# Fitting a helical minibinder to a VRR-NUC domain protein

This site asks one small protein to satisfy two kinds of chemistry. The target, a VRR-NUC domain-containing protein from an unclassified Mesorhizobium, offers a hydrophobic surface around Phe49, Leu53, Phe81 and Val87. It also presents positive side chains, including Arg23, Arg32, Lys39 and Lys41, which are costly to bury without polar partners.

Target sequence: MSEHQIQVSIISYLDRVLPSTIRAVGVSNNPRSAIAGAKEKARGMRKGFPDILLTGAFHGLLEVKQEGSYLRPEQEEWRDFLAAQQVPVAVVRSIDDVRETLTGWGVRLREAA

Starting binder, 75 residues: QLTPMALFIFLMAQFWSIADDLSDDDYDELEDLVGRAEEAKDRDPAEFRRLLRKLAKRVEELMAEVDEAKRRAAQ

Structure prediction before any mutation:
Amino acid sequence: MSEHQIQVSIISYLDRVLPSTIRAVGVSNNPRSAIAGAKEKARGMRKGFPDILLTGAFHGLLEVKQEGSYLRPEQEEWRDFLAAQQVPVAVVRSIDDVRETLTGWGVRLREAA
Amino acid sequence: QLTPMALFIFLMAQFWSIADDLSDDDYDELEDLVGRAEEAKDRDPAEFRRLLRKLAKRVEELMAEVDEAKRRAAQ
């Protein structure tokens, strides 16, 4: 299963199990435009940012990886920076990883445990 | 409890999550706020917090507009 397919599955799961006070959205890493240097700088700023944003009553980020894949250097930089800011961030490879991560963060899920 | 820097990160992520759905004008407005906030974060904490409040308000409004547009398209 590709990382994109895994991400789609995870977002579908999150839409079902998150309380109404928390939403999950995919974060686009593709800049709108390749024109002008400022817009190219914005494209560079987004490089390696985690794939899924949780926001609302809880804030956190999920990086989706296939089994056996490693974080790229720009992903590691964002992960280290986010950790230094005490932003919840985790690498997830499956719906089970997501469930375990959310439980560990103290997020209440609508599905039966 | 979010530090100002963590809040800035989440506001940028929210912007990026809707960036492809924004008009060029709205996109440029948010990019300007992000750039100004980035410049202020190390120089002027009060200005940084002020810009974060503006960014938060605009992102919230634009996310609601994008959500509404998507609901209409699904009908």

All structures and binding effects here are computed, not measured, and may be mistaken. Each round mutates the incumbent, the best binder so far, and is judged against it.

## Round 1: positions 22 and 63

Together, p.Leu22Trp and p.Met63Glu are predicted to strongly disfavor binding. In the incumbent, loop residue Leu22 hydrogen-bonds through its backbone to target Arg32, while Met63 in helix 3 grazes target Arg23. The variant cannot be placed reliably, so neither mutation can be singled out.

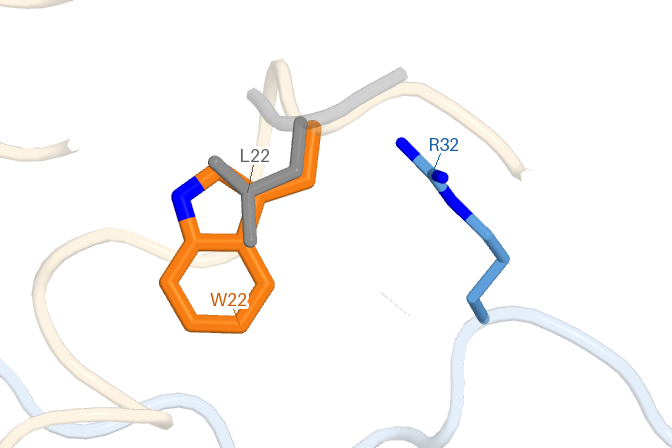
Binder p.Leu22Trp, overlaid on the incumbent's pose near target Arg32, with the old side chain gray, the new one orange and target residues blue. These views use one predicted model apiece and draw its polar contacts as dashes; the discussion ignores those that don't recur across predictions.

## Round 2: position 16

The mutation p.Trp16Tyr likely makes a looser binder. In helix 1, Trp16 rests against target Val27, Arg46 and Phe49. Tyrosine keeps Val27 and Arg46 and adds a backbone hydrogen bond to target Ser28, but loses Phe49. Helix 2 also gains contacts, yet these apparently cannot replace the larger ring's hydrophobic coverage.

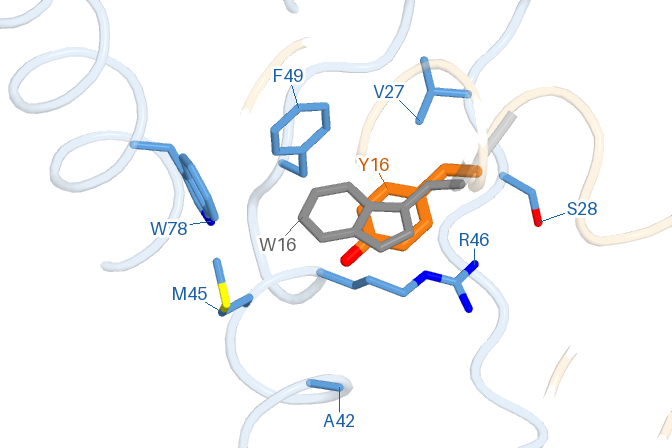
Binder p.Trp16Tyr among target Val27, Ser28, Arg46 and Phe49.

## Round 3: positions 22 and 31

For p.Leu22Gly with p.Glu31Phe, the computed call is much weakened binding. Glycine may loosen the loop that holds target Arg32. Phenylalanine removes a helix 2 negative charge that sat just within reach of target Ala42, near basic residues. Without a dependable pose, both explanations remain conjecture.

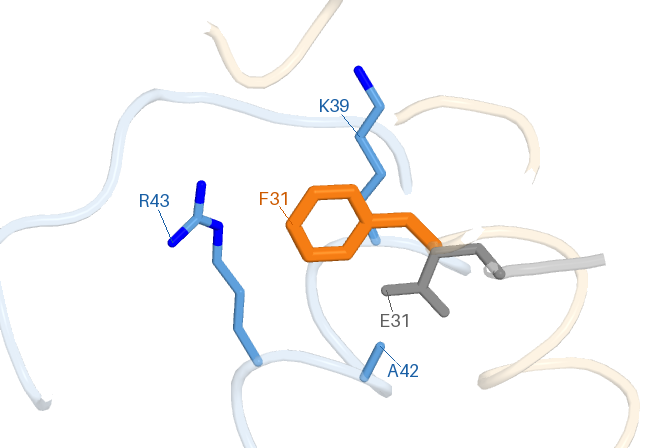
Binder p.Glu31Phe near target Lys39, Ala42 and Arg43.

## Round 4: positions 6 and 21

Against the incumbent, p.Ala6Leu with p.Asp21Met is predicted to leave a far poorer binder. In helix 1, Ala6 only brushes target Gln85 and Val87, and Asp21 has no steady partner. No trustworthy pose emerges; leucine may be too bulky, or the lost charge may matter.

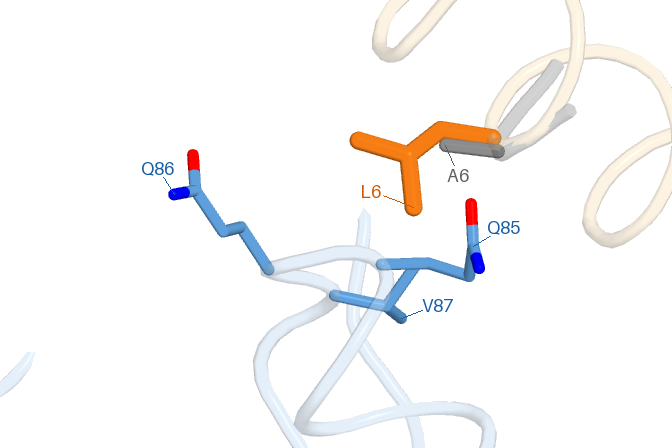
Binder p.Ala6Leu, overlaid on the incumbent's pose near target Gln85 and Val87.

## Round 5: positions 2 and 67

The binder bearing p.Leu2Lys and p.Asp67Asn is expected to stick less well than the incumbent. Leu2 has no stable target contact, whereas Asp67 in helix 3 forms a salt bridge with target Arg23. Neutral asparagine cannot supply that charge pairing, a plausible cost, though the variant's pose is uncertain.

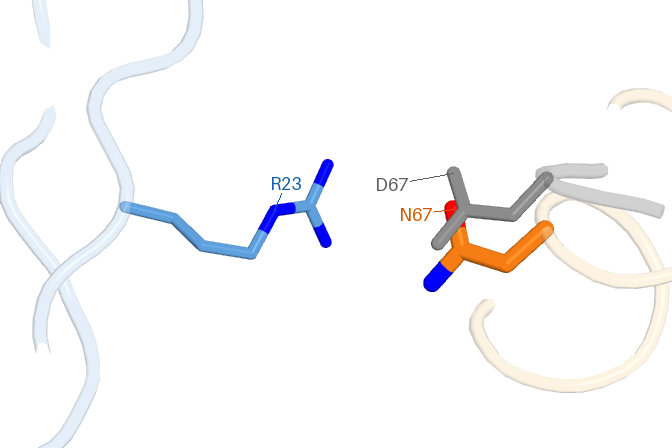
Binder p.Asp67Asn beside target Arg23.

## Round 6: position 6

The binder with p.Ala6Val is predicted to outbind the incumbent. Where alanine hardly reached, valine nestles against target Val87, probably filling a small hydrophobic gap. Elsewhere, binder Tyr27 gains a hydrogen bond to target Arg46, and binder Glu31 settles against target Ala42. This variant becomes the incumbent.

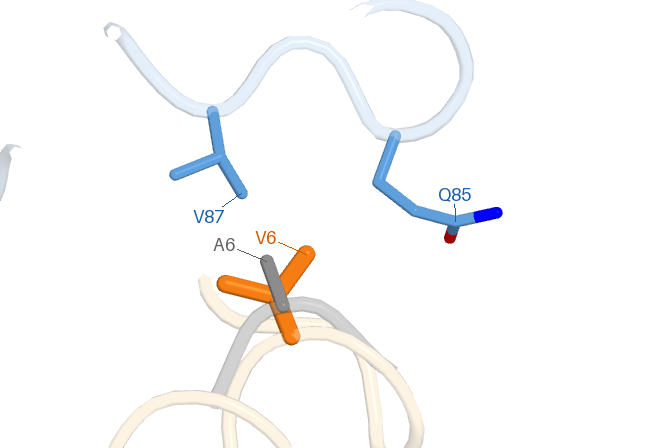
Binder p.Ala6Val beside target Gln85 and Val87.

## Round 7: positions 20 and 27

Combined, p.Asp20Gln and p.Tyr27Glu strongly disfavor binding in the prediction. Binder Asp20 hydrogen-bonds to target Ser28. Tyr27, in helix 2, lies against target Arg32 and Ile35 and hydrogen-bonds to target Arg46. Glutamate might seem suited to arginines, but it lacks the ring's flat surface. The pose is unresolved, as is each mutation's share.

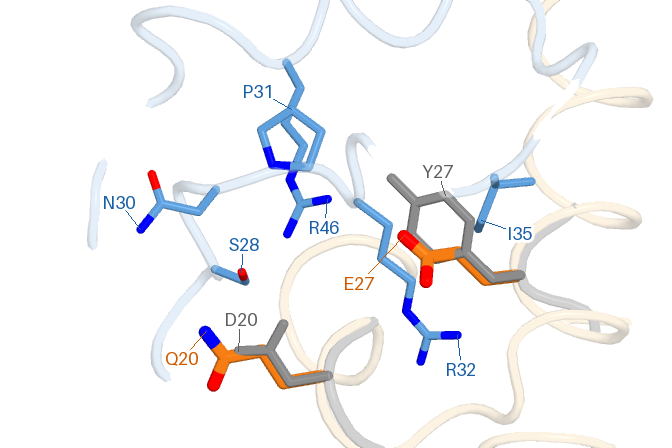
Binder p.Asp20Gln and p.Tyr27Glu, overlaid on the incumbent's pose near target Ser28, Arg32, Ile35 and Arg46.

## Round 8: position 13

The mutation p.Ala13Gly likely makes a much looser binder. The Ala13 methyl group sits against target Phe49 and Leu53, and without it no convincing pose is found. Glycine probably both leaves a cavity and destabilizes helix 1. The incumbent stays.

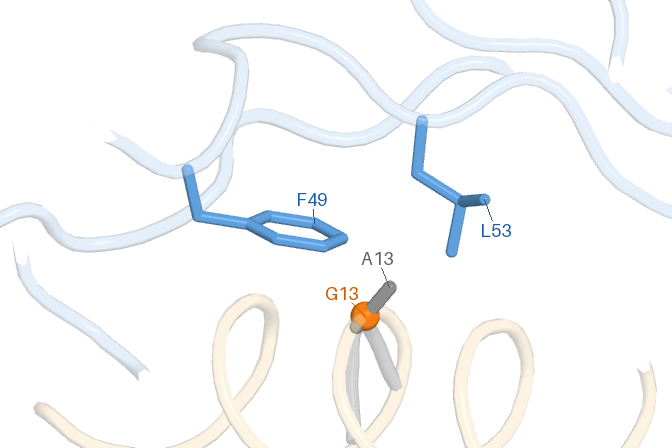
Binder p.Ala13Gly, overlaid on the incumbent's pose near target Phe49 and Leu53.

## Round 9: positions 23 and 67

For p.Ser23Gly with p.Asp67Glu, the predicted call is weakened binding. The binder loop loses the backbone hydrogen bond from position 23 to target Arg32, while Glu67 keeps the salt bridge to target Arg23. Binder Phe10 also slips off target Leu61. These changes do not reveal which mutation is responsible.

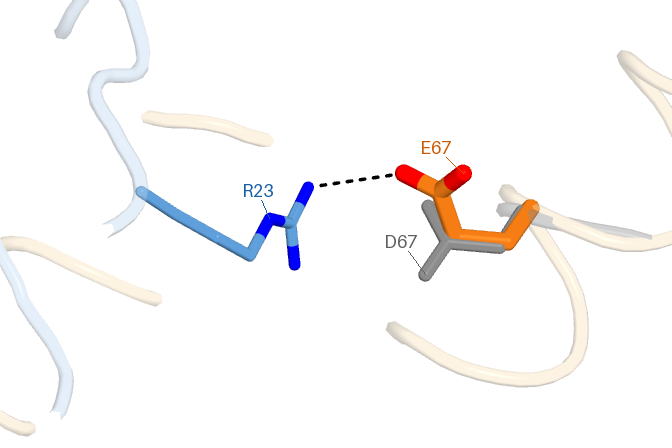
Binder p.Asp67Glu beside target Arg23.

## Round 10: positions 20 and 31

Relative to the incumbent, p.Asp20Ser with p.Glu31Val is predicted to give a poorer binder. Ser20 loses the hydrogen bond to target Ser28 and merely skims target Arg32. Val31 trades target Ala42 for Ala38 and Lys39, and binder Tyr27 loses its bond to target Arg46. Shedding acidic groups and hydrogen bonds beside this basic surface is a plausible cost.

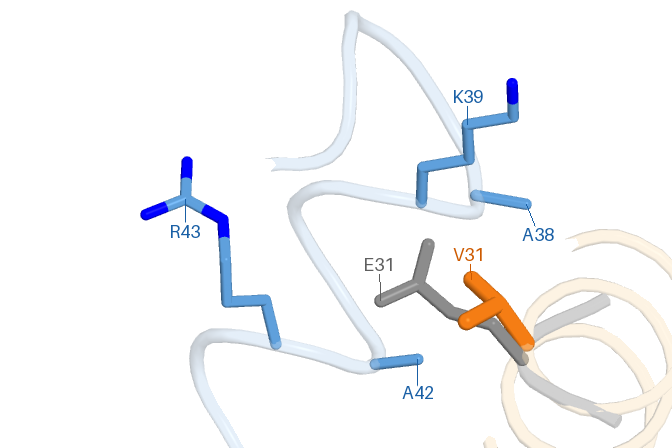
Binder p.Glu31Val near target Ala38, Lys39, Ala42 and Arg43.

## Round 11: positions 10 and 38

The binder bearing p.Phe10Ile and p.Glu38Asp is expected to stick better than the incumbent. In helix 1, Phe10 spans target Leu53, His59, Leu61 and Val87; isoleucine retains only His59, which binder Leu2 now also meets. In helix 2, Asp38 keeps contact with target Met45 and adds a salt bridge to target Lys41, though binder Glu31 leaves target Ala42. The new bridge may help, but neither mutation is tested alone. Both are carried forward.

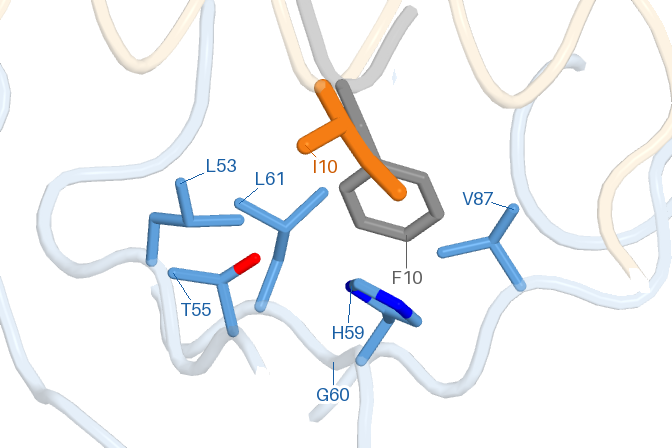
Binder p.Phe10Ile among target Leu53, His59, Leu61 and Val87.

## Round 12: positions 6 and 14

The binder with p.Val6Ala and p.Gln14Leu roughly matches the incumbent in predicted binding. Alanine gives up the close fit to target Val87, while Leu14 firms up glutamine's glancing contact with target Leu53. Elsewhere, binder Thr3 gains a hydrogen bond to target Gln85, but the bonds to target Ser28 vanish. Gains and losses may cancel, and the incumbent remains.

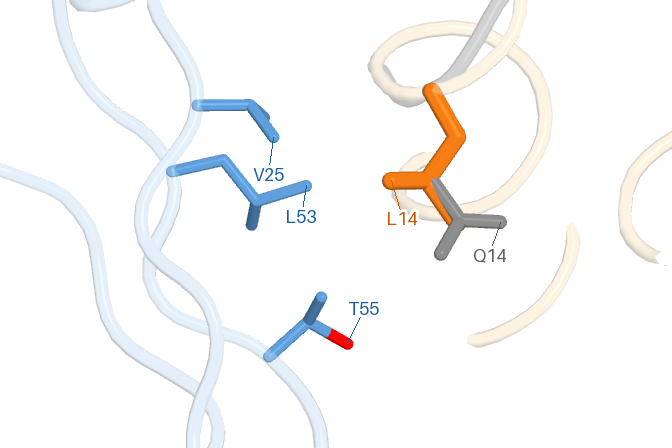
Binder p.Gln14Leu near target Val25, Leu53 and Thr55.

## Round 13: positions 17 and 22

Jointly, p.Ser17Leu and p.Leu22Trp are predicted to disfavor binding heavily. Ser17 in helix 1 fits against target Val25, where leucine may lack room, and Leu22 again gives way in the loop that binds target Arg32. No reliable pose results. Every Leu22 replacement has fared badly, though always alongside another mutation.

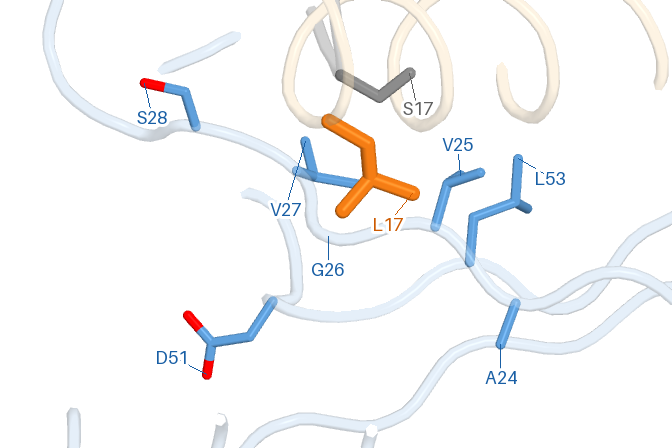
Binder p.Ser17Leu, overlaid on the incumbent's pose near target Val25, Gly26 and Val27.

## Round 14: position 9

The mutation p.Ile9Leu likely loosens binding. Ile9 in helix 1 fits against target Phe49, Phe81 and Leu82. Leucine keeps Phe81 and reaches target Trp78 but loses the others, and binder Val34 leaves target Ala42. Since the side chains are isomers, branching shape probably makes the difference.

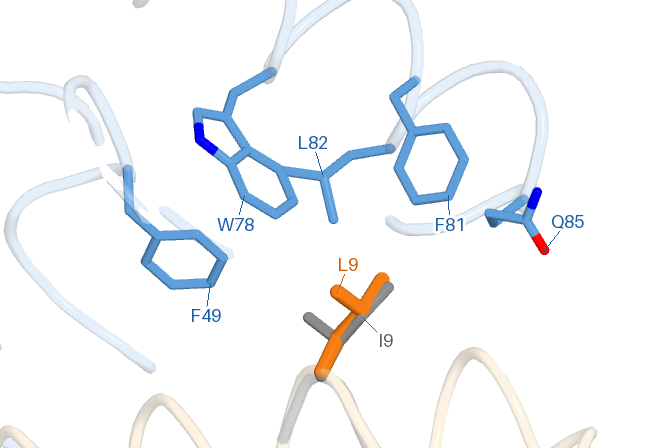
Binder p.Ile9Leu among target Phe49, Trp78, Phe81 and Leu82.

## Round 15: positions 34 and 38

For p.Val34Ala with p.Asp38Pro, the computed call is weakened binding. Both helix 2 positions disengage: Ala34 no longer reaches target Ala42, and Pro38 loses both the salt bridge to target Lys41 and the contact with target Met45. Proline may also distort the helix.

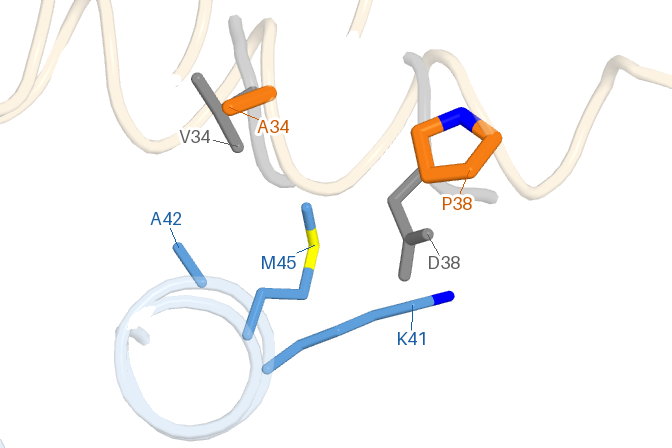
Binder p.Val34Ala and p.Asp38Pro near target Lys41, Ala42 and Met45.

## Round 16: positions 10 and 31

Against the incumbent, p.Ile10Phe with p.Glu31Asp is predicted to leave a poorer binder. Phe10 regains its broad hydrophobic footprint, and binder Gln14 hydrogen-bonds to target Thr55. Where Glu31 leaned on target Lys39, Asp31 forms salt bridges with target Lys39 and Arg43 but approaches target Glu40. Repulsion there, or binder Val34 leaving target Ala42, may outweigh the added contacts.

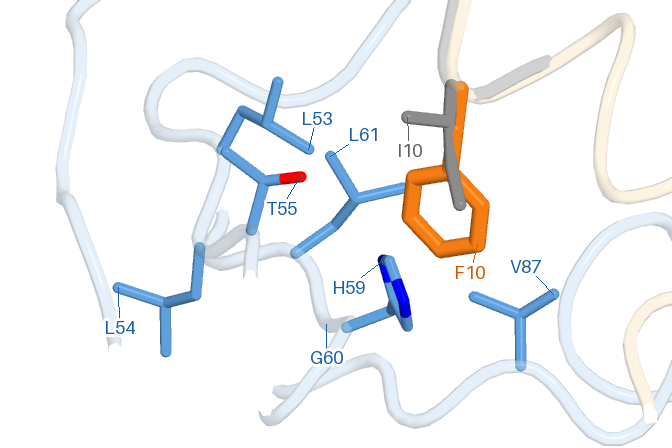
Binder p.Ile10Phe among target Leu53, His59, Leu61 and Val87.

## Round 17: positions 19 and 23

The binder bearing p.Ala19Ser and p.Ser23Gly is expected to stick better than the incumbent. Near the end of helix 1, Ser19 preserves the backbone hydrogen bond to target Arg32, whereas Gly23 loses its own. Binder Asp20 now touches and hydrogen-bonds to target Asn30, perhaps through a small loop adjustment. Gly23 also appeared in round 9's poorer variant, so it cannot be credited alone. Both mutations join the incumbent.

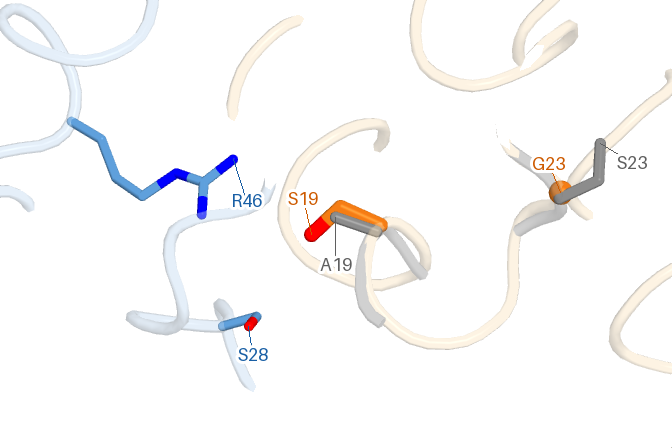
Binder p.Ala19Ser and p.Ser23Gly with target Ser28 and Arg46.

## Round 18: positions 10 and 14

The binder with p.Ile10Thr and p.Gln14Thr is predicted to fall far short of the incumbent. Thr10 replaces isoleucine's firm contact with target His59 with faint ones, and Thr14, like glutamine, scarcely reaches target Leu53. Binder Asp20 also sits less closely against target Asn30. Small polar side chains probably cover this largely hydrophobic patch poorly.

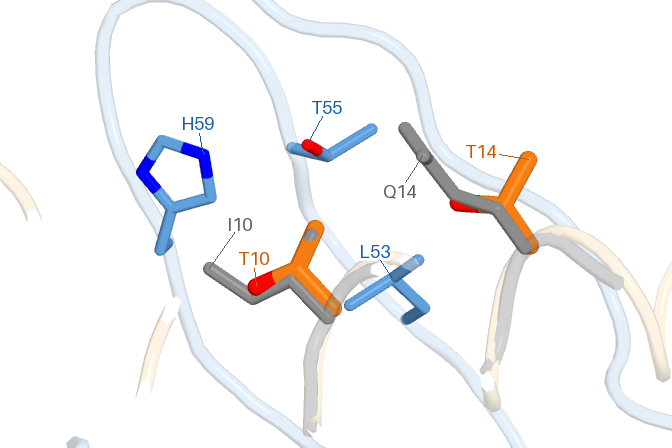
Binder p.Ile10Thr and p.Gln14Thr near target Leu53, Thr55 and His59.

## What the target wants

The best design comes from round 17 and carries p.Ala6Val, p.Phe10Ile, p.Ala19Ser, p.Ser23Gly and p.Glu38Asp. It is predicted to bind far better than the start, with a confidently modelled interface.

Final binder: QLTPMVLFIILMAQFWSISDDLGDDDYDELEDLVGRADEAKDRDPAEFRRLLRKLAKRVEELMAEVDEAKRRAAQ

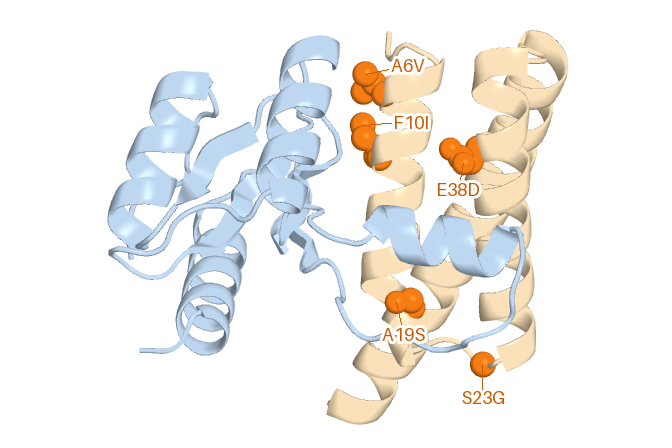
The final complex, with the target pale blue, the binder pale orange and side chains that differ from the start as orange spheres.

The predictions favor a closely fitted hydrophobic face on binder helix 1. Single mutations give the clearest evidence: valine at 6 against target Val87, and isoleucine at 9, alanine at 13 and tryptophan at 16 around target Phe49. Binder Met5, Phe8, Ile10 and Met12 extend this face.

Around it, the models favor precisely placed polar partners: binder Asp20 for target Ser28 and Asn30, Asp38 for target Lys41, and Asp67 for target Arg23. Target Arg32 is held by the binder's backbone at 19 and 22, its Asp24 and its Tyr27 ring, while binder Val34 covers target Ala42.

The predictions argue against leucine at 9, glycine at 13 and tyrosine at 16. Less certainly, since these mutations came in pairs, they discourage replacing Leu22 or Asp20, adding bulk at 17, threonine at 10 and proline at 38. Throughout, they favor side chains whose shape and charge suit their neighbors over a simple accumulation of contacts.